# Nanobody design against an Enterobacteriaceae ankyrin repeat domain-containing protein

Target sequence: MTPANDVLSKQISELAYKGQWEPLLNVLENYPSFINAASEKGYTPLHQAAWHGAKRPVIGKLLRMGADKTLATYNKLQTPLDIALEKNR

Starting nanobody, numbered sequentially along the chain: QVQLVETGGGLVQAGGSLRLSCAASGNFASINTVGWFRQAPGKQRELVAAIILNVRLQYADSVKGRFTISRDNTKGSVYLQMNSLKPEDTAVYYCAAYQRLSDGGQDEYWGRGTQVTVSS

Predicted complex (target, then binder):
Amino acid sequence: MTPANDVLSKQISELAYKGQWEPLLNVLENYPSFINAASEKGYTPLHQAAWHGAKRPVIGKLLRMGADKTLATYNKLQTPLDIALEKNR
Amino acid sequence: QVQLVETGGGLVQAGGSLRLSCAASGNFASINTVGWFRQAPGKQRELVAAIILNVRLQYADSVKGRFTISRDNTKGSVYLQMNSLKPEDTAVYYCAAYQRLSDGGQDEYWGRGTQVTVSS
Repeated sequence: MTPANDVLSKQISELAYKGQWEPLLNVLENYPSFINAASEKGYTPLHQAAWHGAKRPVIGKLLRMGADKTLATYNKLQTPLDIALEKNR
Repeated sequence: QVQLVETGGGLVQAGGSLRLSCAASGNFASINTVGWFRQAPGKQRELVAAIILNVRLQYADSVKGRFTISRDNTKGSVYLQMNSLKPEDTAVYYCAAYQRLSDGGQDEYWGRGTQVTVSS
């Protein structure tokens, strides 16, 4: 177990939760294995981008970096697309 | 409508195995996302294992390598094979099914739960 990885994962989750895309993408460029780091409730950066309605360049960059669009949140088993559809109804 | 009933819980020694079954009735064939959740006394309900969009298997880190979710569409059933059980696996286990609606919403269906108790 590496406490440094836990700190980094929490930083990434917080940036995504706040919709701070440029700082988030900068961190992920340096630590690409964290592209799918999930919050305690299972929200990855791509889930948060869907929730915030992030613009296409942000979504595209996350996908090119390996964001997994099939991962589900731990509470409602929602993929990022499920979240985007729910927000847009 | 979908109705879910869990069976297969019980008391088992640490290191043992159990297989949970979730029998579904009603319009289960249209349900593509299903999961097992658990809730220990005094704790929040947590995801254990799920089948997402009929293709992705997803597990909690604490159960990876020990638990296997599966589904039998012919029988209308969802299963959780639990191996190498530990006392911290003690909880009520719930089966859940999620129907995604055309307007973007979703319906959730839950079973009543089945108790699993792992003695040390």

All structures here were modeled, and every effect on binding is a prediction drawn from those models rather than a measurement.

## Step 1: G105T

G105T was predicted to weaken binding sharply. In the starting design, the first template, Gly105 of CDR3 only grazed target Arg89, and with threonine the nanobody could not be placed reliably. So slight a contact does not explain the loss, though the loop may have depended on glycine's flexibility.

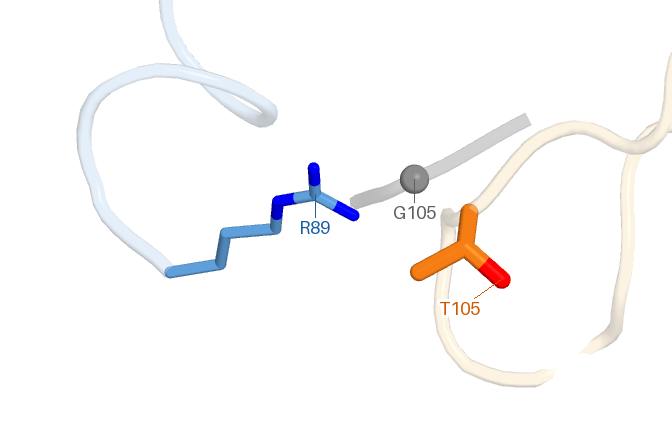
G105T beside target Arg89, with the variant overlaid on the earlier pose, the old side chain gray, the new one orange and target residues blue. Only one of the repeated predictions is pictured each time, with dashes for its possible hydrogen bonds; only those that persist from model to model count as bonds in the text.

## Step 2: Y98L

With Y98L, computed binding went down steeply. Tyr98 in CDR3 had rested against target Lys76 and Leu77, whereas the leucine variant had no dependable docked position. A shorter, branched side chain may have fitted that surface poorly despite being hydrophobic.

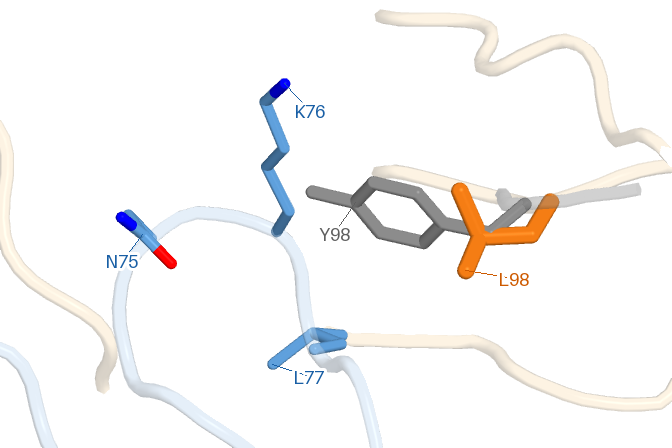
Y98L overlaid on the earlier pose, with target Asn75, Lys76 and Leu77.

## Step 3: L101R/G105S/Q106T/E108F

L101R/G105S/Q106T/E108F gave a much poorer predicted binder. Within CDR3, Thr106 gained a hydrogen bond to target Glu86 and Phe108 lay against target Lys76 and Leu77, while Arg101 and Ser105 made no lasting contact. However, the nanobody's Tyr98 shifted from target Lys76 and Leu77 to Gln78 and Asp82, and its Ala50 also left Leu77. The new contacts may have come at the cost of established ones, but no single substitution could be blamed.

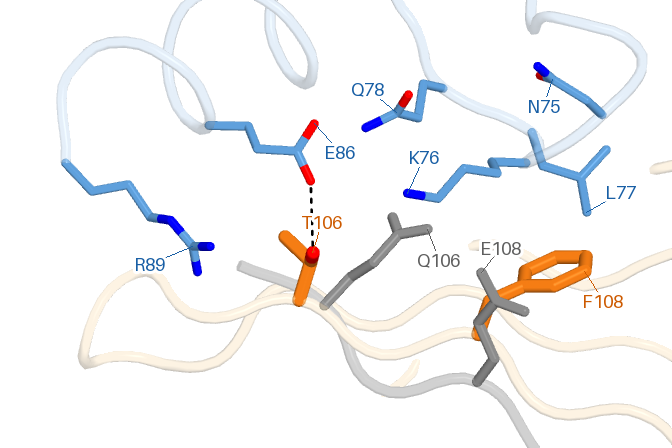
E108F and Q106T with target Asn75, Lys76, Leu77, Gln78, Glu86 and Arg89.

## Step 4: V34I/G35L

Predicted affinity fell heavily with V34I/G35L. Both original CDR1 residues sat at the fringe of target Leu77, and the variant yielded no trustworthy complex. The extra bulk may have crowded that leucine or disturbed the nanobody's own packing.

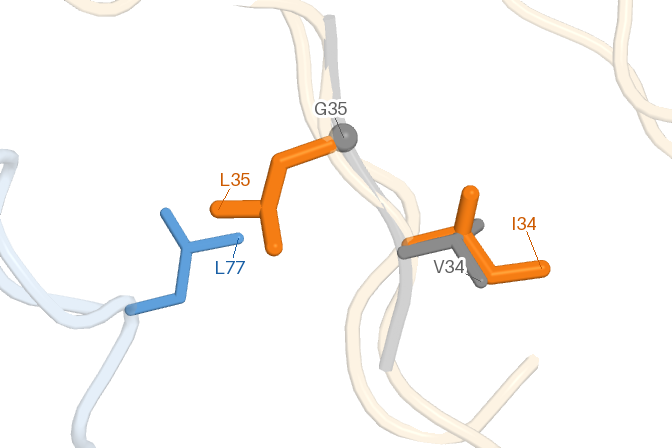
G35L and V34I overlaid on the earlier pose, with target Leu77.

## Step 5: Y98M/Q99R

Y98M/Q99R was predicted to strengthen binding and became the template. Met98 kept tyrosine's contacts with target Lys76 and Leu77, and the nanobody's Glu108 now settled against Lys76. Position 99 had no steady partner before or after. Flexible, unbranched methionine may have let CDR3 fit more closely, although its share could not be separated from that of Arg99.

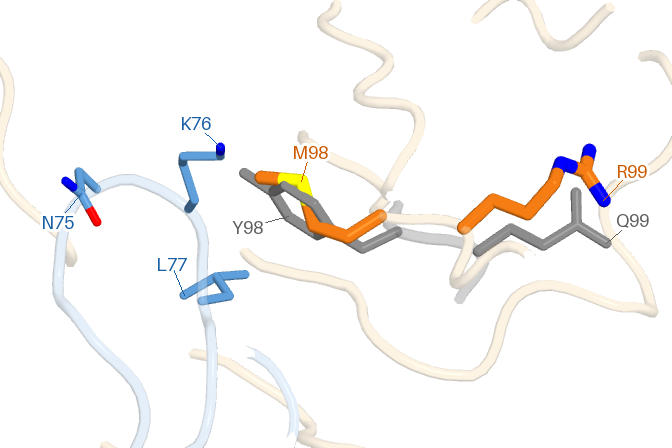
Y98M and Q99R with target Asn75, Lys76 and Leu77.

## Step 6: G35A/R100N

G35A/R100N made the design a far poorer predicted binder. Arg100 in CDR3 had formed a salt bridge with target Asp82 and a hydrogen bond to the backbone of target Leu77, and the variant could not be docked with confidence. Short, neutral asparagine cannot supply that bridge, but added bulk at nanobody position 35, beside Leu77, was also a possible cause.

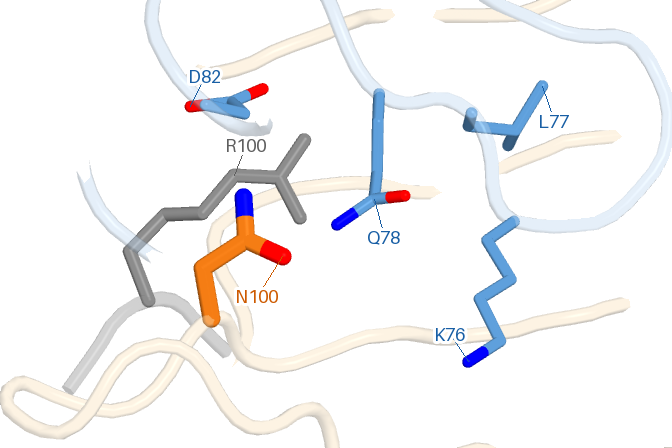
R100N with target Lys76, Leu77, Gln78 and Asp82.

## Step 7: I52N/R56N/D103N/G105T

Computed binding went down with I52N/R56N/D103N/G105T. In CDR2, Arg56 had made a salt bridge to target Asp68, hydrogen-bonded to Thr70 and lain along Thr70 and Leu71. Asn56 kept only the packing against Thr70. Polar Asn52 gave up isoleucine's contacts with target Ala72 and Leu77, and the two CDR3 substitutions removed only faint contacts. The CDR2 losses were a plausible cause, though they were not tested alone.

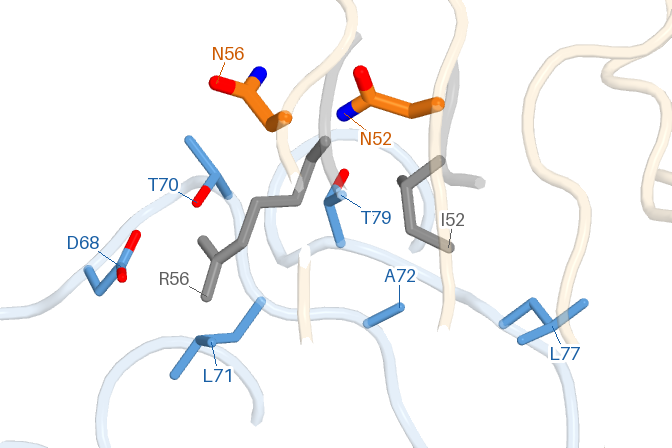
R56N and I52N with target Asp68, Thr70, Leu71, Ala72, Leu77 and Thr79.

## Step 8: L53D

Predicted affinity rose with L53D, which was carried into the template. Leu53 in CDR2 had only brushed target Thr79 in the preceding template, so little packing was sacrificed. Asp53 sat near target Asp82, a pairing of like charges that would normally be unfavorable. The contacts did not explain the gain.

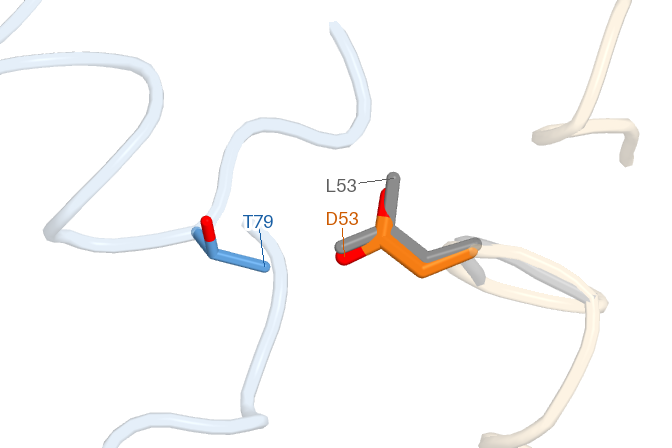
L53D with target Thr79.

## Step 9: M98K/E108L

M98K/E108L left computed binding about level, and the template was kept. Lys98 stayed against target Leu77, hydrogen-bonded to its backbone and formed a salt bridge with Asp82. Leu108 retained the contact with target Lys76, and the nanobody's Gly104 and Gln106 gained hydrogen bonds. Meanwhile its Ala50 and Ile52 lost touch with target Leu77, and Arg100 no longer packed against target Asp82. Gains and losses may have canceled out.

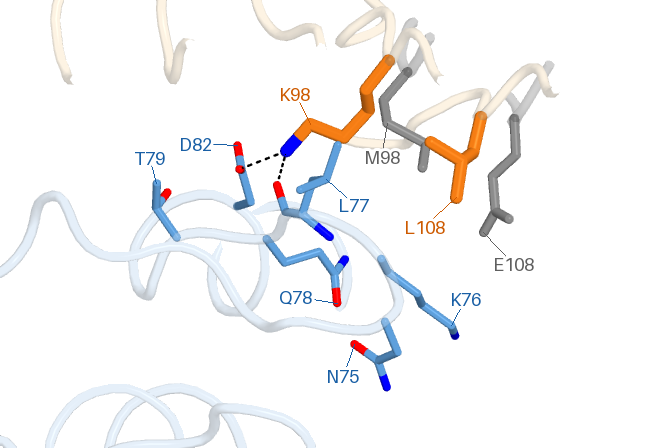
M98K and E108L with target Asn75, Lys76, Leu77, Gln78, Thr79 and Asp82.

## Step 10: I52V/M98K/R100L/E108L

I52V/M98K/R100L/E108L produced a better predicted binder and became the template. Lys98 took over the salt bridge to target Asp82 from Arg100, while Leu100 made a hydrophobic contact with target Leu85. Val52 kept target Ala72 but let go of Leu77, and Leu108 lay against target Lys76. The nanobody's Gln106 traded a hydrogen bond to the backbone of target Lys76 for bonds to Gln78 and the backbone of Asp82.

Only I52V and R100L distinguished this design from step 9, so one or both made the difference. Possibly one positive residue was enough for target Asp82, leaving position 100 more useful as a hydrophobe.

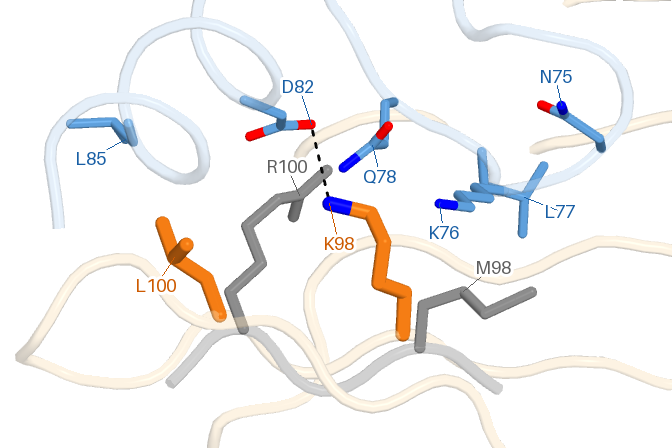
M98K and R100L with target Asn75, Lys76, Leu77, Gln78, Asp82 and Leu85.

## Step 11: K98I

K98I caused a large fall in predicted affinity. Lysine had combined packing against target Leu77 with the salt bridge to Asp82, and the isoleucine variant found no credible pose. With Arg100 already gone, the nanobody had probably lost its charged partner for that aspartate. Branching may also have hurt, as suspected for leucine in step 2.

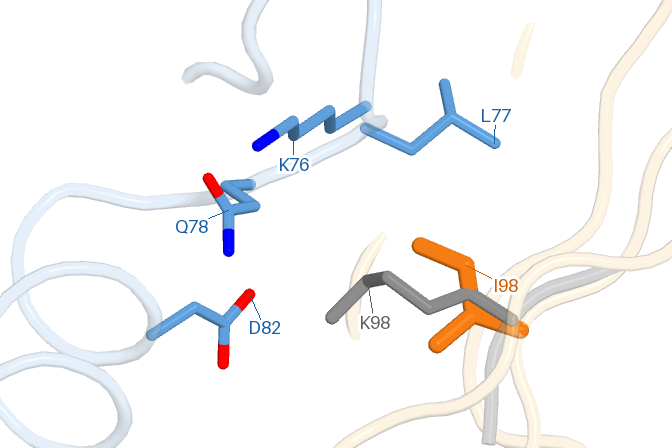
K98I overlaid on the earlier pose, with target Lys76, Leu77, Gln78 and Asp82.

## Step 12: R56F/L100G/G104Y/G105N

R56F/L100G/G104Y/G105N was predicted to weaken binding greatly. Phe56 still touched target Thr70 but lacked arginine's hydrogen bond, its salt bridge to Asp68 and its contact with Leu71. Gly100 lost target Leu85, which Tyr104 only skimmed, and Asn105 had no stable partner. The nanobody's Leu101 moved onto target Leu81, Asp82 and Leu85, suggesting a CDR3 rearrangement that did not make up for the losses.

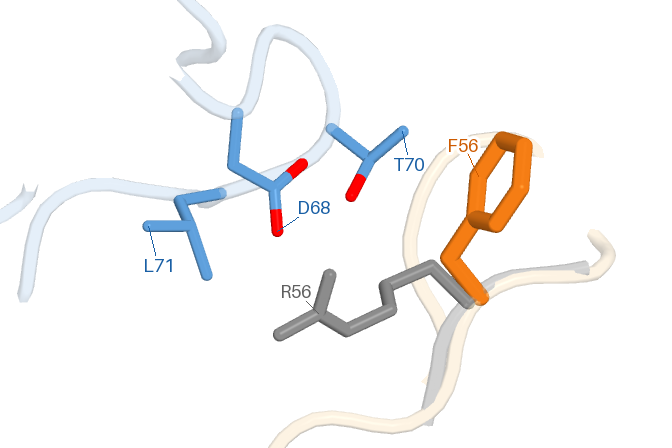
R56F with target Asp68, Thr70 and Leu71.

## Step 13: R56K/D103Y

Computed binding dropped a long way with R56K/D103Y. Lys56 preserved the positive charge and the hydrogen bond to target Thr70, yet lost Asp68 and Leu71, perhaps for want of arginine's reach and flat guanidinium group. Tyr103 replaced aspartate's salt bridge to target Arg89 with glancing contacts, and the nanobody's Leu100 came off target Leu85. Either broken bridge could have mattered.

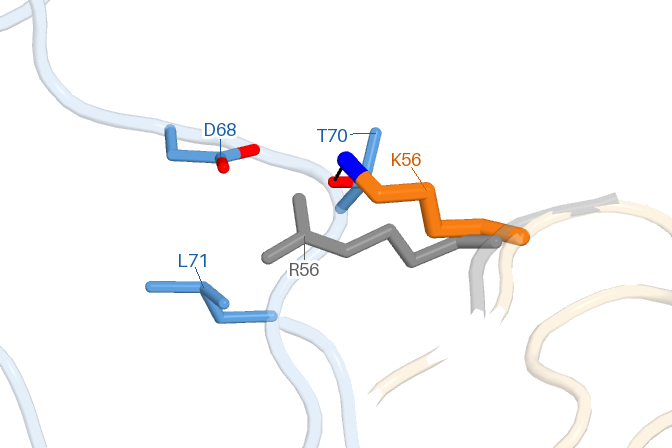
R56K with target Asp68, Thr70 and Leu71.

## Step 14: G104E/L108W

The G104E/L108W variant was a much poorer predicted binder. Gly104 had lain at the edge of target Leu85, Glu86 and Arg89, and Leu108 against target Lys76. No reliable complex emerged after the change. Glutamate might have been repelled by target Glu86 or restricted the loop, and tryptophan might have been too large.

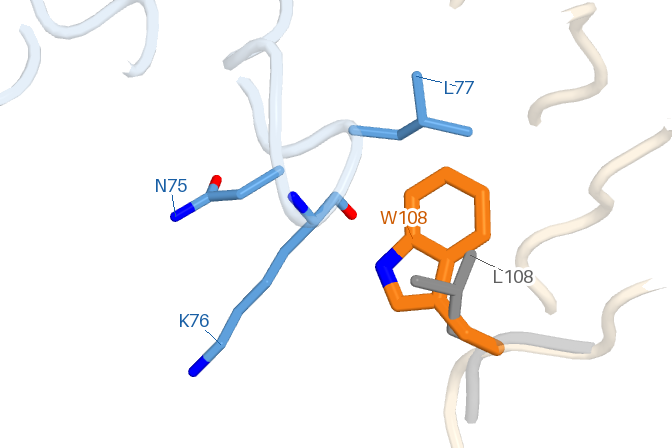
L108W overlaid on the earlier pose, with target Asn75, Lys76 and Leu77.

## Step 15: D53E/G104T

Predicted affinity fell steeply with D53E/G104T. The longer Glu53 reached target Thr79 and hydrogen-bonded to it, while remaining near the like charge of Asp82. Thr104 made no steady contact. Elsewhere, the nanobody's Leu100 left target Leu85, Gln106 lost its bond to target Gln78, and Arg56 left target Leu71. These losses apparently outweighed the new hydrogen bond.

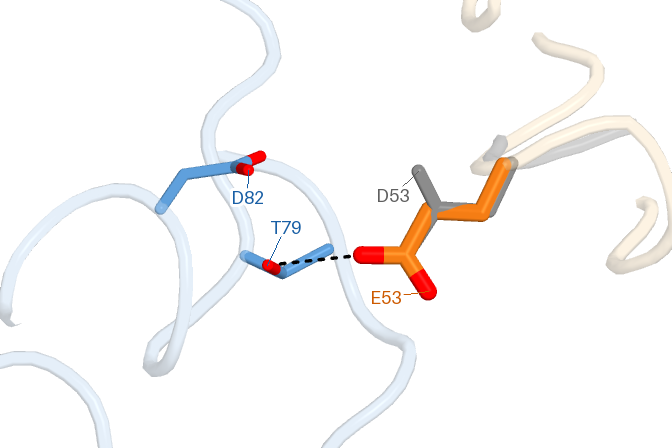
D53E with target Thr79 and Asp82.

## Step 16: K98T

K98T sent computed binding sharply down, and the modeled complex became unreliable. Short, neutral and branched, threonine could not reproduce lysine's salt bridge to target Asp82 and probably covered Leu77 less well. The result matched that of isoleucine in step 11.

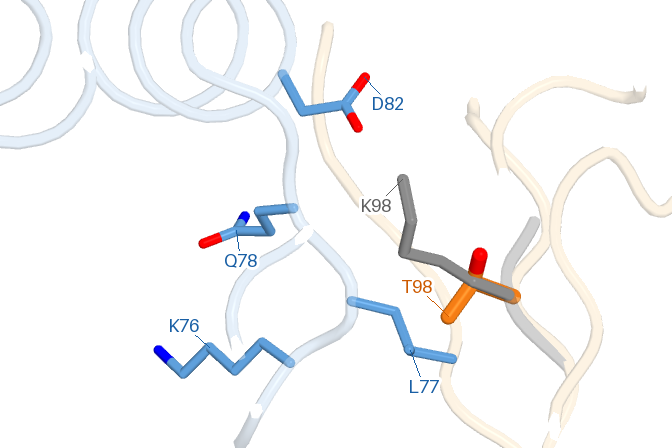
K98T overlaid on the earlier pose, with target Lys76, Leu77, Gln78 and Asp82.

## Step 17: D53E/G104L

D53E/G104L was predicted to weaken binding severely. Glu53 again bonded to target Thr79, while Leu104 only grazed target Arg89. The nanobody's Leu108 gained target Leu77, but Leu100 lost target Leu85, and Gln106 lost its hydrogen bonds to target Gln78 and Asp82. The resemblance to step 15 suggested that replacing Gly104 distorted CDR3, although D53E was present both times and could have contributed.

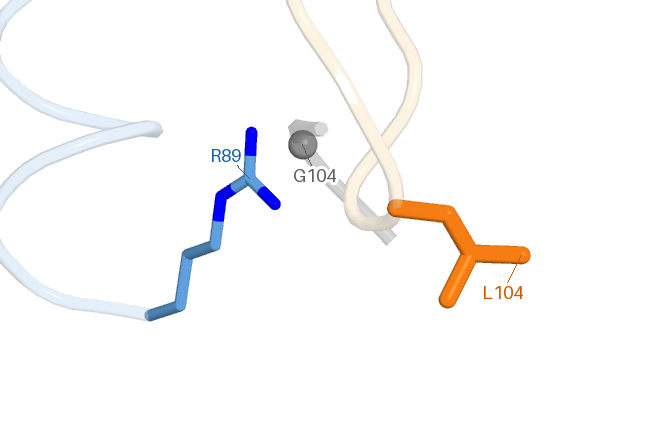
G104L with target Arg89, the old binder overlaid on the new pose.

## Final design

The best design came from step 10 and carried I52V/L53D/Y98K/Q99R/R100L/E108L relative to the start. It was a far better predicted binder than the starting nanobody, with a confidently modeled interface.

Final sequence: QVQLVETGGGLVQAGGSLRLSCAASGNFASINTVGWFRQAPGKQRELVAAIVDNVRLQYADSVKGRFTISRDNTKGSVYLQMNSLKPEDTAVYYCAAKRLLSDGGQDLYWGRGTQVTVSS

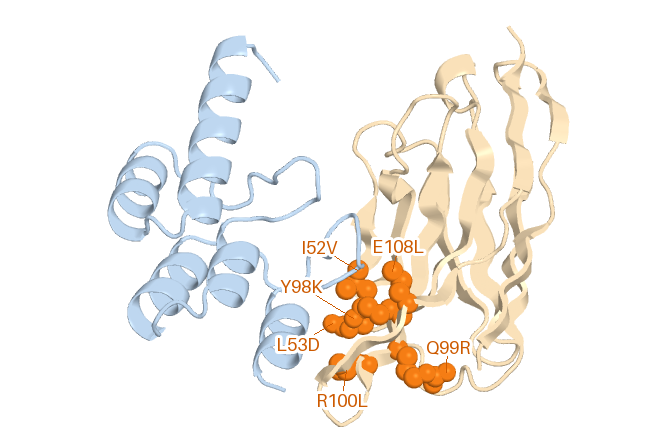
The final complex, with the target pale blue, the nanobody pale orange and the side chains that differ from the start as orange spheres.

## What the target wants from a binder

The predictions favored a hydrophobic cradle for target Leu77, formed by the nanobody's Thr33, Phe37, Leu47 and the stem of Lys98. Position 98 did best with a long, unbranched side chain, and lysine also supplied a charge for target Asp82. With that bridge in place, leucine suited position 100 against target Leu85. Leu108 covered target Lys76, Gln106 bonded to target Gln78 and Asp82, and Asp103 paired with target Arg89.

In CDR2, the models favored Arg56 for target Asp68, Thr70 and Leu71, with Gln58 and a small hydrophobe at 52 against target Ala72. Aspartate was preferred to leucine at 53, for reasons the contacts left unclear.

The predictions argued against leucine, isoleucine or threonine at nanobody position 98, and against threonine at 105. Every variant that replaced Arg56, Gly35 or Gly104 was also a poorer predicted binder, though always with other substitutions present. New contacts generally did not help when established ones were lost in exchange.